Designing a minibinder against a Devosia response regulator

The binder covers a helix and its surroundings on the target, a response regulator from Devosia. This surface mixes exposed hydrophobic side chains with charged ones, and the 84-residue minibinder meets it mainly through its first two helices.

Target sequence: MLHGTTVLVIEEEFLIALDIQRMLEALGAGEIFFARSAAEASRQQELWAGAGLAIIDMALQRTAALDLIPQLLGDGVAVVLCSADAALKHARVPQFPNLPVVTKPMAETDLVHAIGKVFSSPV

Starting binder: SENLTEEELFEIVLYYGRQAVNYFKKKGYIGKSKKSIRFFRKHFSLLIKVWFGLSKKEVEEIMEKIIEELIKEGLLSDDDDDDN

Co-folded model of the target and the binder:
């Protein structure tokens, strides 16, 4: 599915990041770059230059992620959002209403659906 | 910046290692075979490198110690039995 796509993952929780890594590798991701926050990712742009997909946890990093997401979209990076506690209650991200949100704990089928959506509908 | 002693770093990484193994077992990603060590090493090494700012060499060194300890604790097995 990912066909060697480079992926940026922004996730503060170690075990959640570990599970996302396993799922992305099963889906055929190439290099996977991790950052514990959107601020950390912004400081390390060279590491994930050329990424085709970003998976960004919104619940813990909302302010910094709101700054980073437009930069990624402007660079042609597909973006999938995830949230731990408020995905359904906080399903509307008014600044990015067309980006899919996957709830944690992340099921592989939900991730596959979200990735398929962002790759088939460039935004 | 965090400046941890080798002993402090080992104990913290071991704590995360125990959690990761138990999580992988709960999810059904690993079982009782030597394949579990390969799976754990592959996925855990990448994340501790990022989480603790380690060089490739530092990761290789700590991973050997972590895996040895997890085997001693019975969380990983170096048996060559495949899952049936």
């Amino acid at each position: 599915m990912l066909h060697g796509t480079t992926v940026l993952v922004i996730e503060e929780e170690f075990l959640i990041a570990l599970d996302i890594q396993r799922m992305l590798e099963a889906l055929g991701a190439g290099e996977i770059f991790f950052a514990r926050s959107a601020a950390e990712a912004s400081r390390q742009q060279e590491l994930w230059a050329g990424a085709g997909l970003a998976i960004i946890d919104m619940a813990l990093q909302r302010t910094a992620a709101l700054d980073l997401i437009p930069q990624l979209l402007g660079d042609g990076v597909a973006v999938v959002l995830c949230s731990a506690d408020a995905a359904l209650k906080h399903a509307r991200v008014p600044q990015f209403p067309n980006l899919p949100v996957v709830t944690k704990p992340m099921a592989e089928t939900d991730l596959v659906h979200a990735i398929g959506k962002v790759f088939s509908s460039p935004v | 910046s965090e400046n941890l002693t080798e002993e402090e770093l080992f104990e913290i990484v071991l704590y995360y290692g125990r959690q990761a193994v138990n999580y992988f077992k709960k999810k059904g990603y690993i079982g009782k075979s030597k394949k579990s060590i390969r799976f754990f090493r592959k996925h855990f090494s990448l994340l501790i490198k990022v989480w603790f700012g380690l060089s490739k060499k530092e990761v290789e060194e700590i991973m050997e110690k972590i895996i040895e300890e997890l085997i001693k604790e019975g969380l990983l097995s170096d048996d060559d039995d495949d899952d049936n």

All structures and binding outcomes here are computational estimates, and none has been measured. Every swap is in the binder. Each candidate is made from the best design so far and compared with it, and its swaps are kept only where stated.

What does W to R at position 51 do? In helix 2, binder W51 lies against target E12, E13, F14, A17 and R36, with a backbone hydrogen bond to R36.

Result: The swap is predicted to impair binding greatly, and no reliable bound pose emerges. Arginine probably cannot replace the broad ring, and its charge may repel target R36.

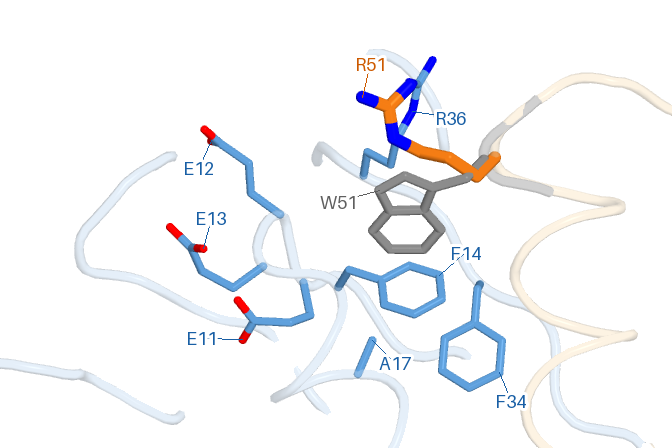
W to R at position 51, laid onto the earlier pose, with the old side chain gray, the new one orange and target residues, including F14 and R36, blue. Dashes in these pictures mark polar contacts in a single prediction; the description keeps to bonds found in a majority of the models.

What about L to Q at position 47? Binder L47 sits among target F14, A17, L18 and F34.

Result: This candidate is expected to be a weaker binder. Its placement is uncertain, but a polar amide likely suits this hydrophobic patch poorly.

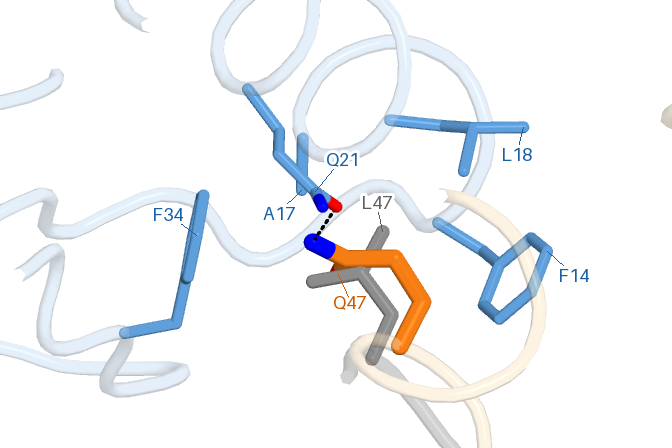
L to Q at position 47, with target F14, A17, L18 and F34.

How does Q to Y at position 19 fare alongside F to Y at position 39? Binder Q19 touches target L15, and binder F39 touches target R22.

Result: The pair is predicted to impair binding. With no dependable pose, the loss cannot be traced to either swap.

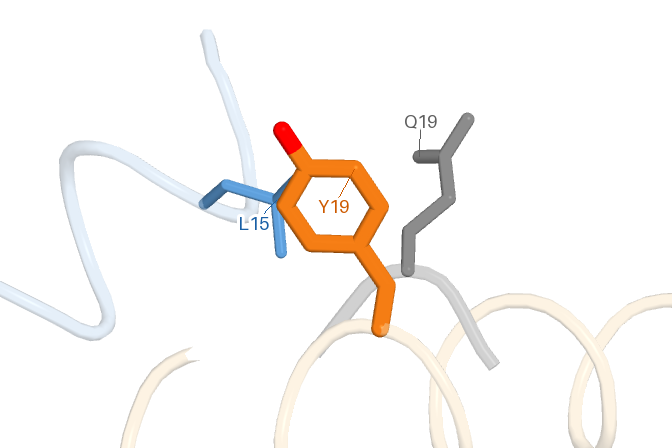
Q to Y at position 19, with target L15.

What follows from A to Y at position 20? Binder A20, in helix 1, only grazes target L15 and L18.

Result: A much weaker binder is expected, with no settled pose. There is probably too little room here for a large ring.

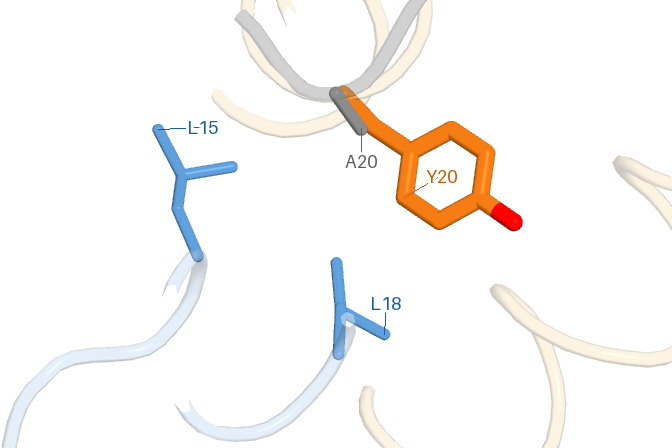
A to Y at position 20, with target L15 and L18.

What happens with H to E at position 43 plus L to A at position 46? Binder H43 touches target Q21 and R22, hydrogen bonds to E25 and makes a backbone hydrogen bond with Q21. Binder L46 rests on target Q21 and F34.

Result: Predicted binding is about the same. Binder E43 gains a hydrogen bond to target Q21 but sits near the like charge of E25, while binder A46 scarcely reaches the target. Binder K27 and Y29 lose their polar links. The contacts do not explain why these losses cost so little.

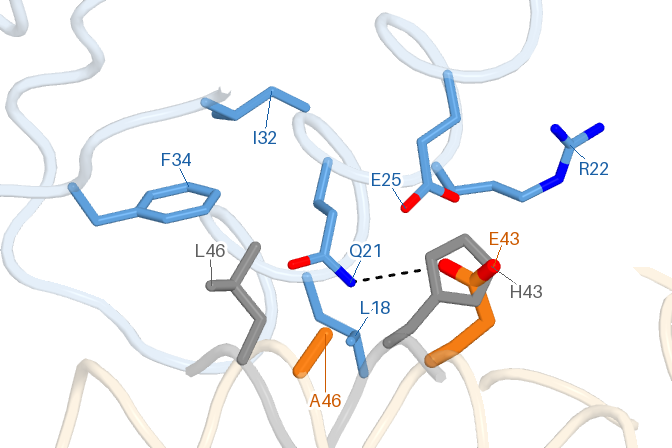
H to E at position 43 and L to A at position 46, with target Q21, R22, E25 and F34.

How does L to I at position 47 compare? The leucine contacts target F14, A17, L18 and F34.

Result: Binding is expected to be essentially unchanged. Isoleucine covers the same residues, although binder K27 and Y29 lose their polar links. Given the glutamine result, hydrophobic character seems to matter more here than exact shape.

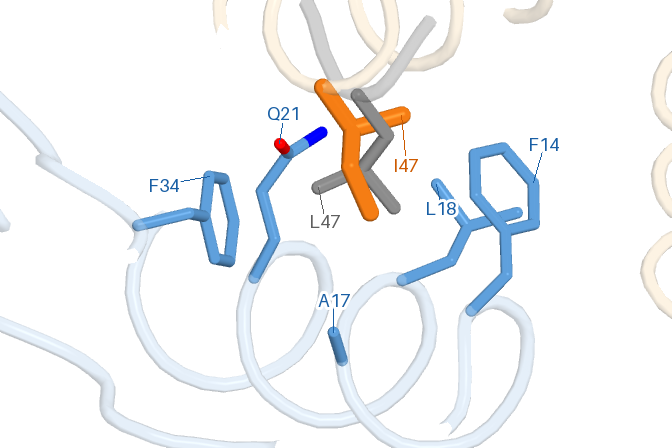
L to I at position 47, with target F14, A17, L18 and F34.

What comes of Q to E at position 19 with V to K at position 50? Binder Q19 leans on target L15, and binder V50 on target F34.

Result: This candidate is predicted to bind more tightly, and both swaps are carried forward. Binder E19 still touches target L15. Binder K50 keeps contact with target F34, forms a salt bridge with E31 and hydrogen bonds to the I32 backbone. These links may outweigh polar contacts lost by binder Y29 and K42, though this candidate does not separate the swaps.

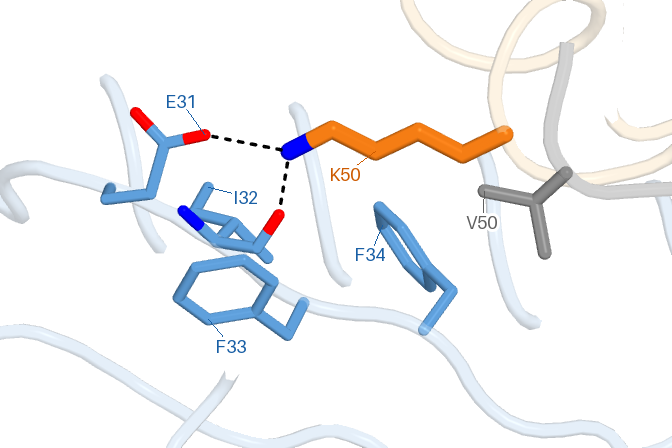
V to K at position 50, with target E31, I32 and F34.

What about H to Y at position 43 with W to Y at position 51? Binder H43 meets target Q21, R22 and E25, while binder W51 spans target E12 to F14, A17 and R36.

Result: Weaker binding is predicted. Binder Y43 touches target R22 and E25 without histidine's hydrogen bonds. Binder Y51 bonds to the target E11 backbone and gains F34 but leaves E12, E13 and A17. Binder K50 also loses its salt bridge. Either swap could be responsible.

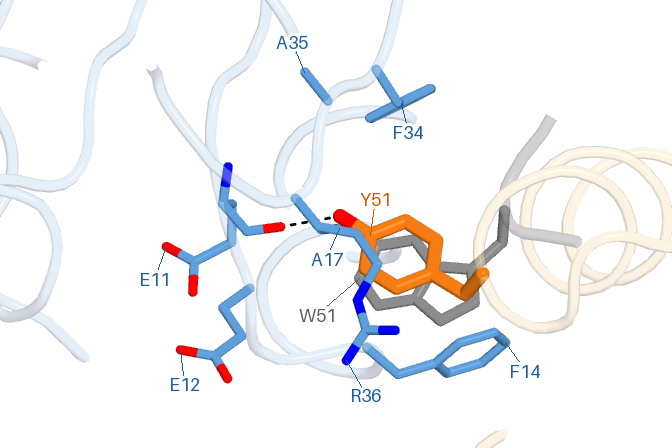
W to Y at position 51, with target E11, F14, F34 and R36.

What does H to Q at position 43 do alone? The histidine hydrogen bonds with target Q21 and E25 and lies against R22.

Result: The swap is predicted to leave binding about level. Glutamine keeps those partners and adds a hydrogen bond to target Q21, so its amide plausibly stands in for histidine in this design.

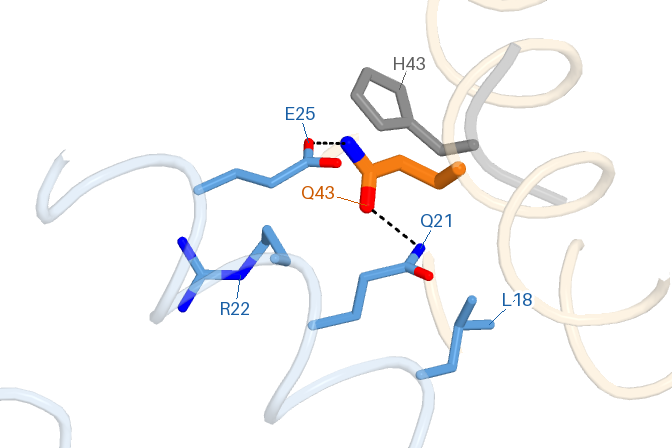
H to Q at position 43, with target Q21, R22 and E25.

How does Y to K at position 23 fare with H to T at position 43? Binder Y23 contacts target L18 and hydrogen bonds to D19, and binder H43 engages target Q21, R22 and E25.

Result: The candidate is expected to bind more weakly. Binder K23 forms a salt bridge with target D19 but leaves L18, and binder T43 keeps only the backbone bond with target Q21. The new charge pair apparently cannot repay the combined losses.

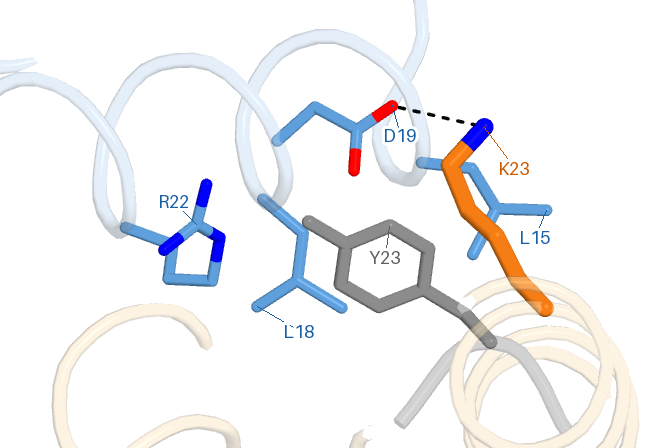
Y to K at position 23, with target L18 and D19.

What is the effect of F to I at position 24? Binder F24 presses against target L18 and R22.

Result: This swap is predicted to impair binding. Isoleucine makes no lasting target contact, probably because it lacks the ring's reach. Binder Y29 regains hydrogen bonds, but binder K50 loses its salt bridge.

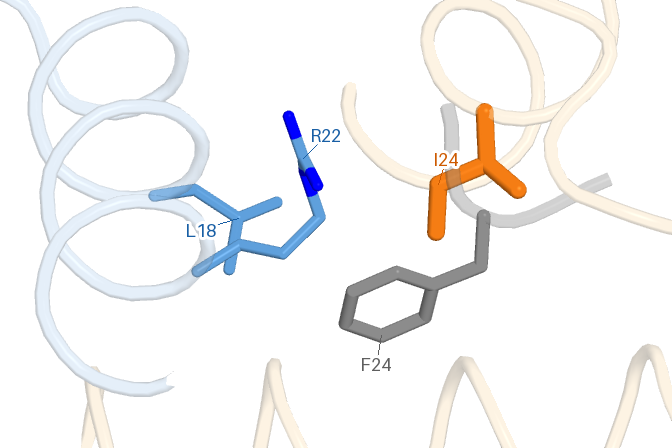
F to I at position 24, with target L18 and R22.

What happens with E to W at position 19? Binder E19 rests on target L15.

Result: Far weaker binding is predicted, without a trustworthy pose. Together with the earlier tyrosine candidate, this suggests that bulky rings fit poorly here.

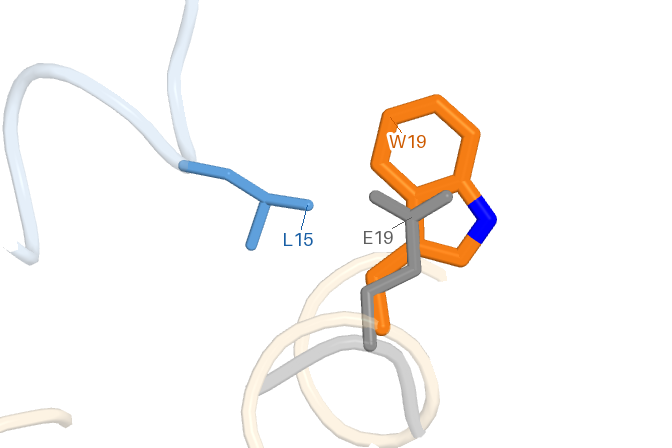
E to W at position 19, with target L15.

What follows from L to Y at position 46? Binder L46 currently touches target Q21.

Result: The swap is predicted to improve binding greatly and is carried forward. Binder Y46 stays against target Q21 and hydrogen bonds to the I32 backbone, while binder W51 regains its backbone bond with target R36. The ring likely preserves packing while holding its hydroxyl within reach of the target strand.

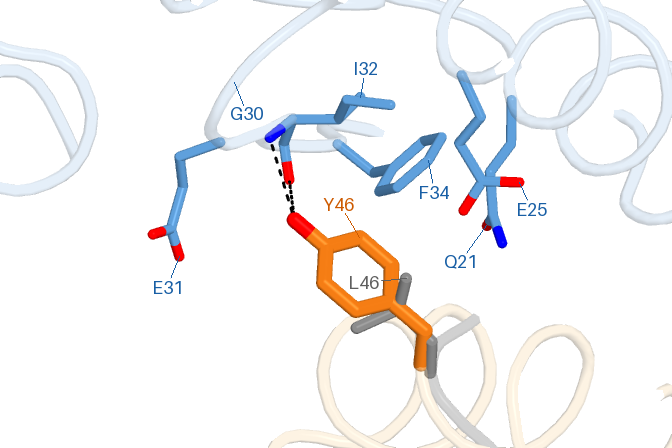
L to Y at position 46, with target Q21, I32 and F34.

How about Y to F at position 23 with H to Q at position 43? Binder Y23 contacts target L18 and D19, and binder H43 contacts target Q21, R22 and E25.

Result: A weaker binder is expected. Binder F23 touches target L15 and D19 but has no hydroxyl to bond with D19, and binder Q43 and F24 both lose target R22. Either loss may contribute.

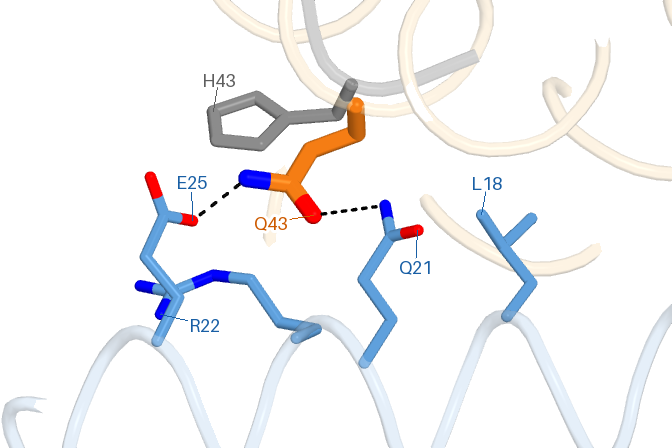
H to Q at position 43, with target L18, Q21, R22 and E25.

What does H to Q at position 43 do with E to D at position 64? The histidine meets target Q21, R22 and E25, whereas binder E64, in helix 3, has no persistent target partner.

Result: The pair is predicted to impair binding severely. Binder Q43 keeps histidine's partners, and D64 makes no lasting contact. Binder Y23 loses target L18 and binder F24 loses target R22, while binder Y29 and Y46 gain contacts. These shifts do not readily explain so large a drop.

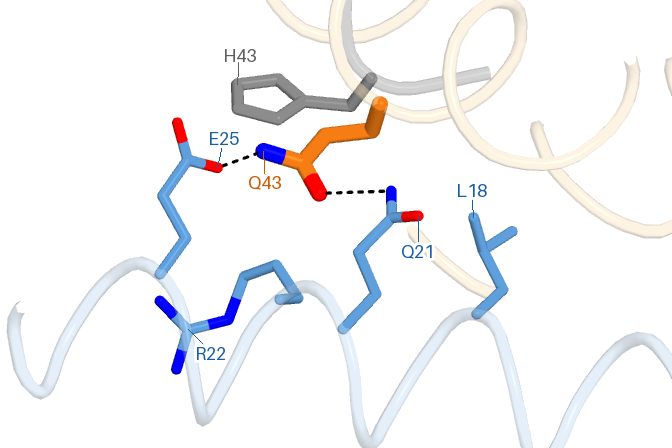
H to Q at position 43, beside target Q21, R22 and E25.

What comes of K to V at position 50? Binder K50 links to target E31 and the I32 backbone and lies on F34.

Result: This candidate is predicted to bind much more weakly. Valine retains only target F34, and binder F24 loses target R22. The swap isolates the lysine's value in this design, which probably comes from its long reach and charged tip.

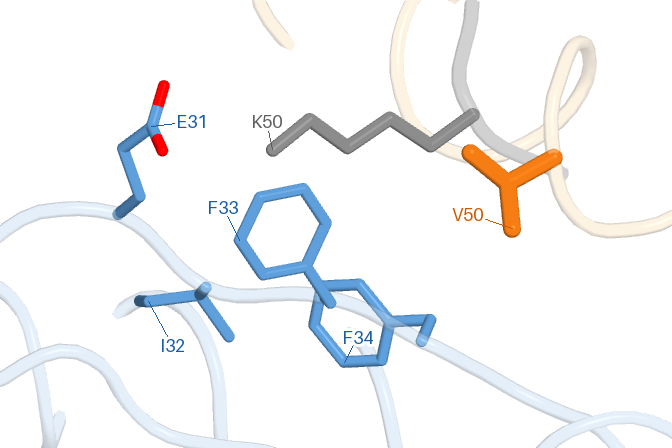
K to V at position 50, with target E31, I32 and F34.

How does F to Y at position 39 fare with H to Q at position 43? Both old residues touch target R22, and the histidine also bonds with Q21 and E25.

Result: Binding is expected to weaken. Both new residues keep those partners, and binder Y29 and K42 gain polar links. However, binder Y23, F24 and K27 lose contact with target L18, R22 and D19 respectively, which may loosen helix 1.

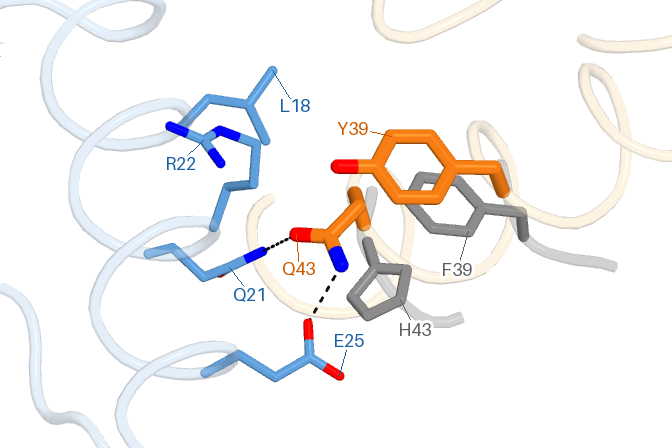
H to Q at position 43 and F to Y at position 39, with target Q21, R22 and E25.

What about H to Q at position 43 with D to S at position 79? Binder H43 engages target Q21, R22 and E25, while binder D79 lies in a loop without stable target contact.

Result: A far weaker binder is expected. Binder Q43 keeps its partners, S79 has none, and K42 and Y46 gain contacts. Binder Y23 and F24 again lose target L18 and R22 respectively, though the size of the drop remains unexplained.

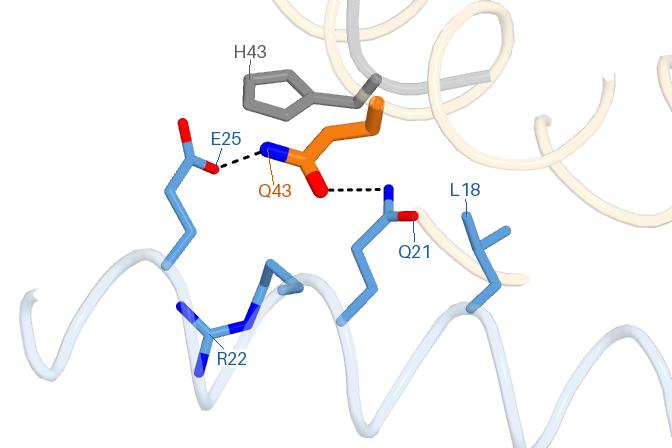
H to Q at position 43, near target Q21, R22 and E25.

The best design overall carries Q to E at position 19, L to Y at position 46 and V to K at position 50. It has a confidently modelled interface and is predicted to bind far more tightly than the starting binder.

Final binder: SENLTEEELFEIVLYYGREAVNYFKKKGYIGKSKKSIRFFRKHFSYLIKKWFGLSKKEVEEIMEKIIEELIKEGLLSDDDDDDN

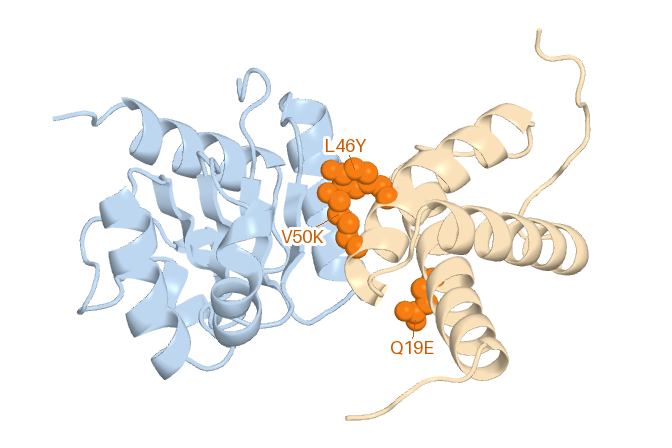
The whole final complex, with the target pale blue, the binder pale orange and side chains that differ from the start as orange spheres.

For this target, the predictions favor a hydrophobic center bordered by polar links. The patch around target F14, A17, L18 and F34 suits tryptophan at binder position 51, leucine or isoleucine at 47 and phenylalanine at 24. Binder Y16, F44 and I48 also cover target F14 but are untested. At the border, the predictions favor binder Y46 and K50, which both reach the target I32 backbone, with the lysine also pairing with target E31.

They also favor keeping binder Y23 against target D19 and binder H43 against target Q21, R22 and E25, although that evidence comes from paired swaps. Glutamine at position 43 is neutral alone before Y46 arrives, yet every later pair containing it is predicted to bind more weakly. The changes to avoid are bulky rings at binder positions 19 and 20, isoleucine at 24, a polar amide at 47, valine at 50 and arginine at 51.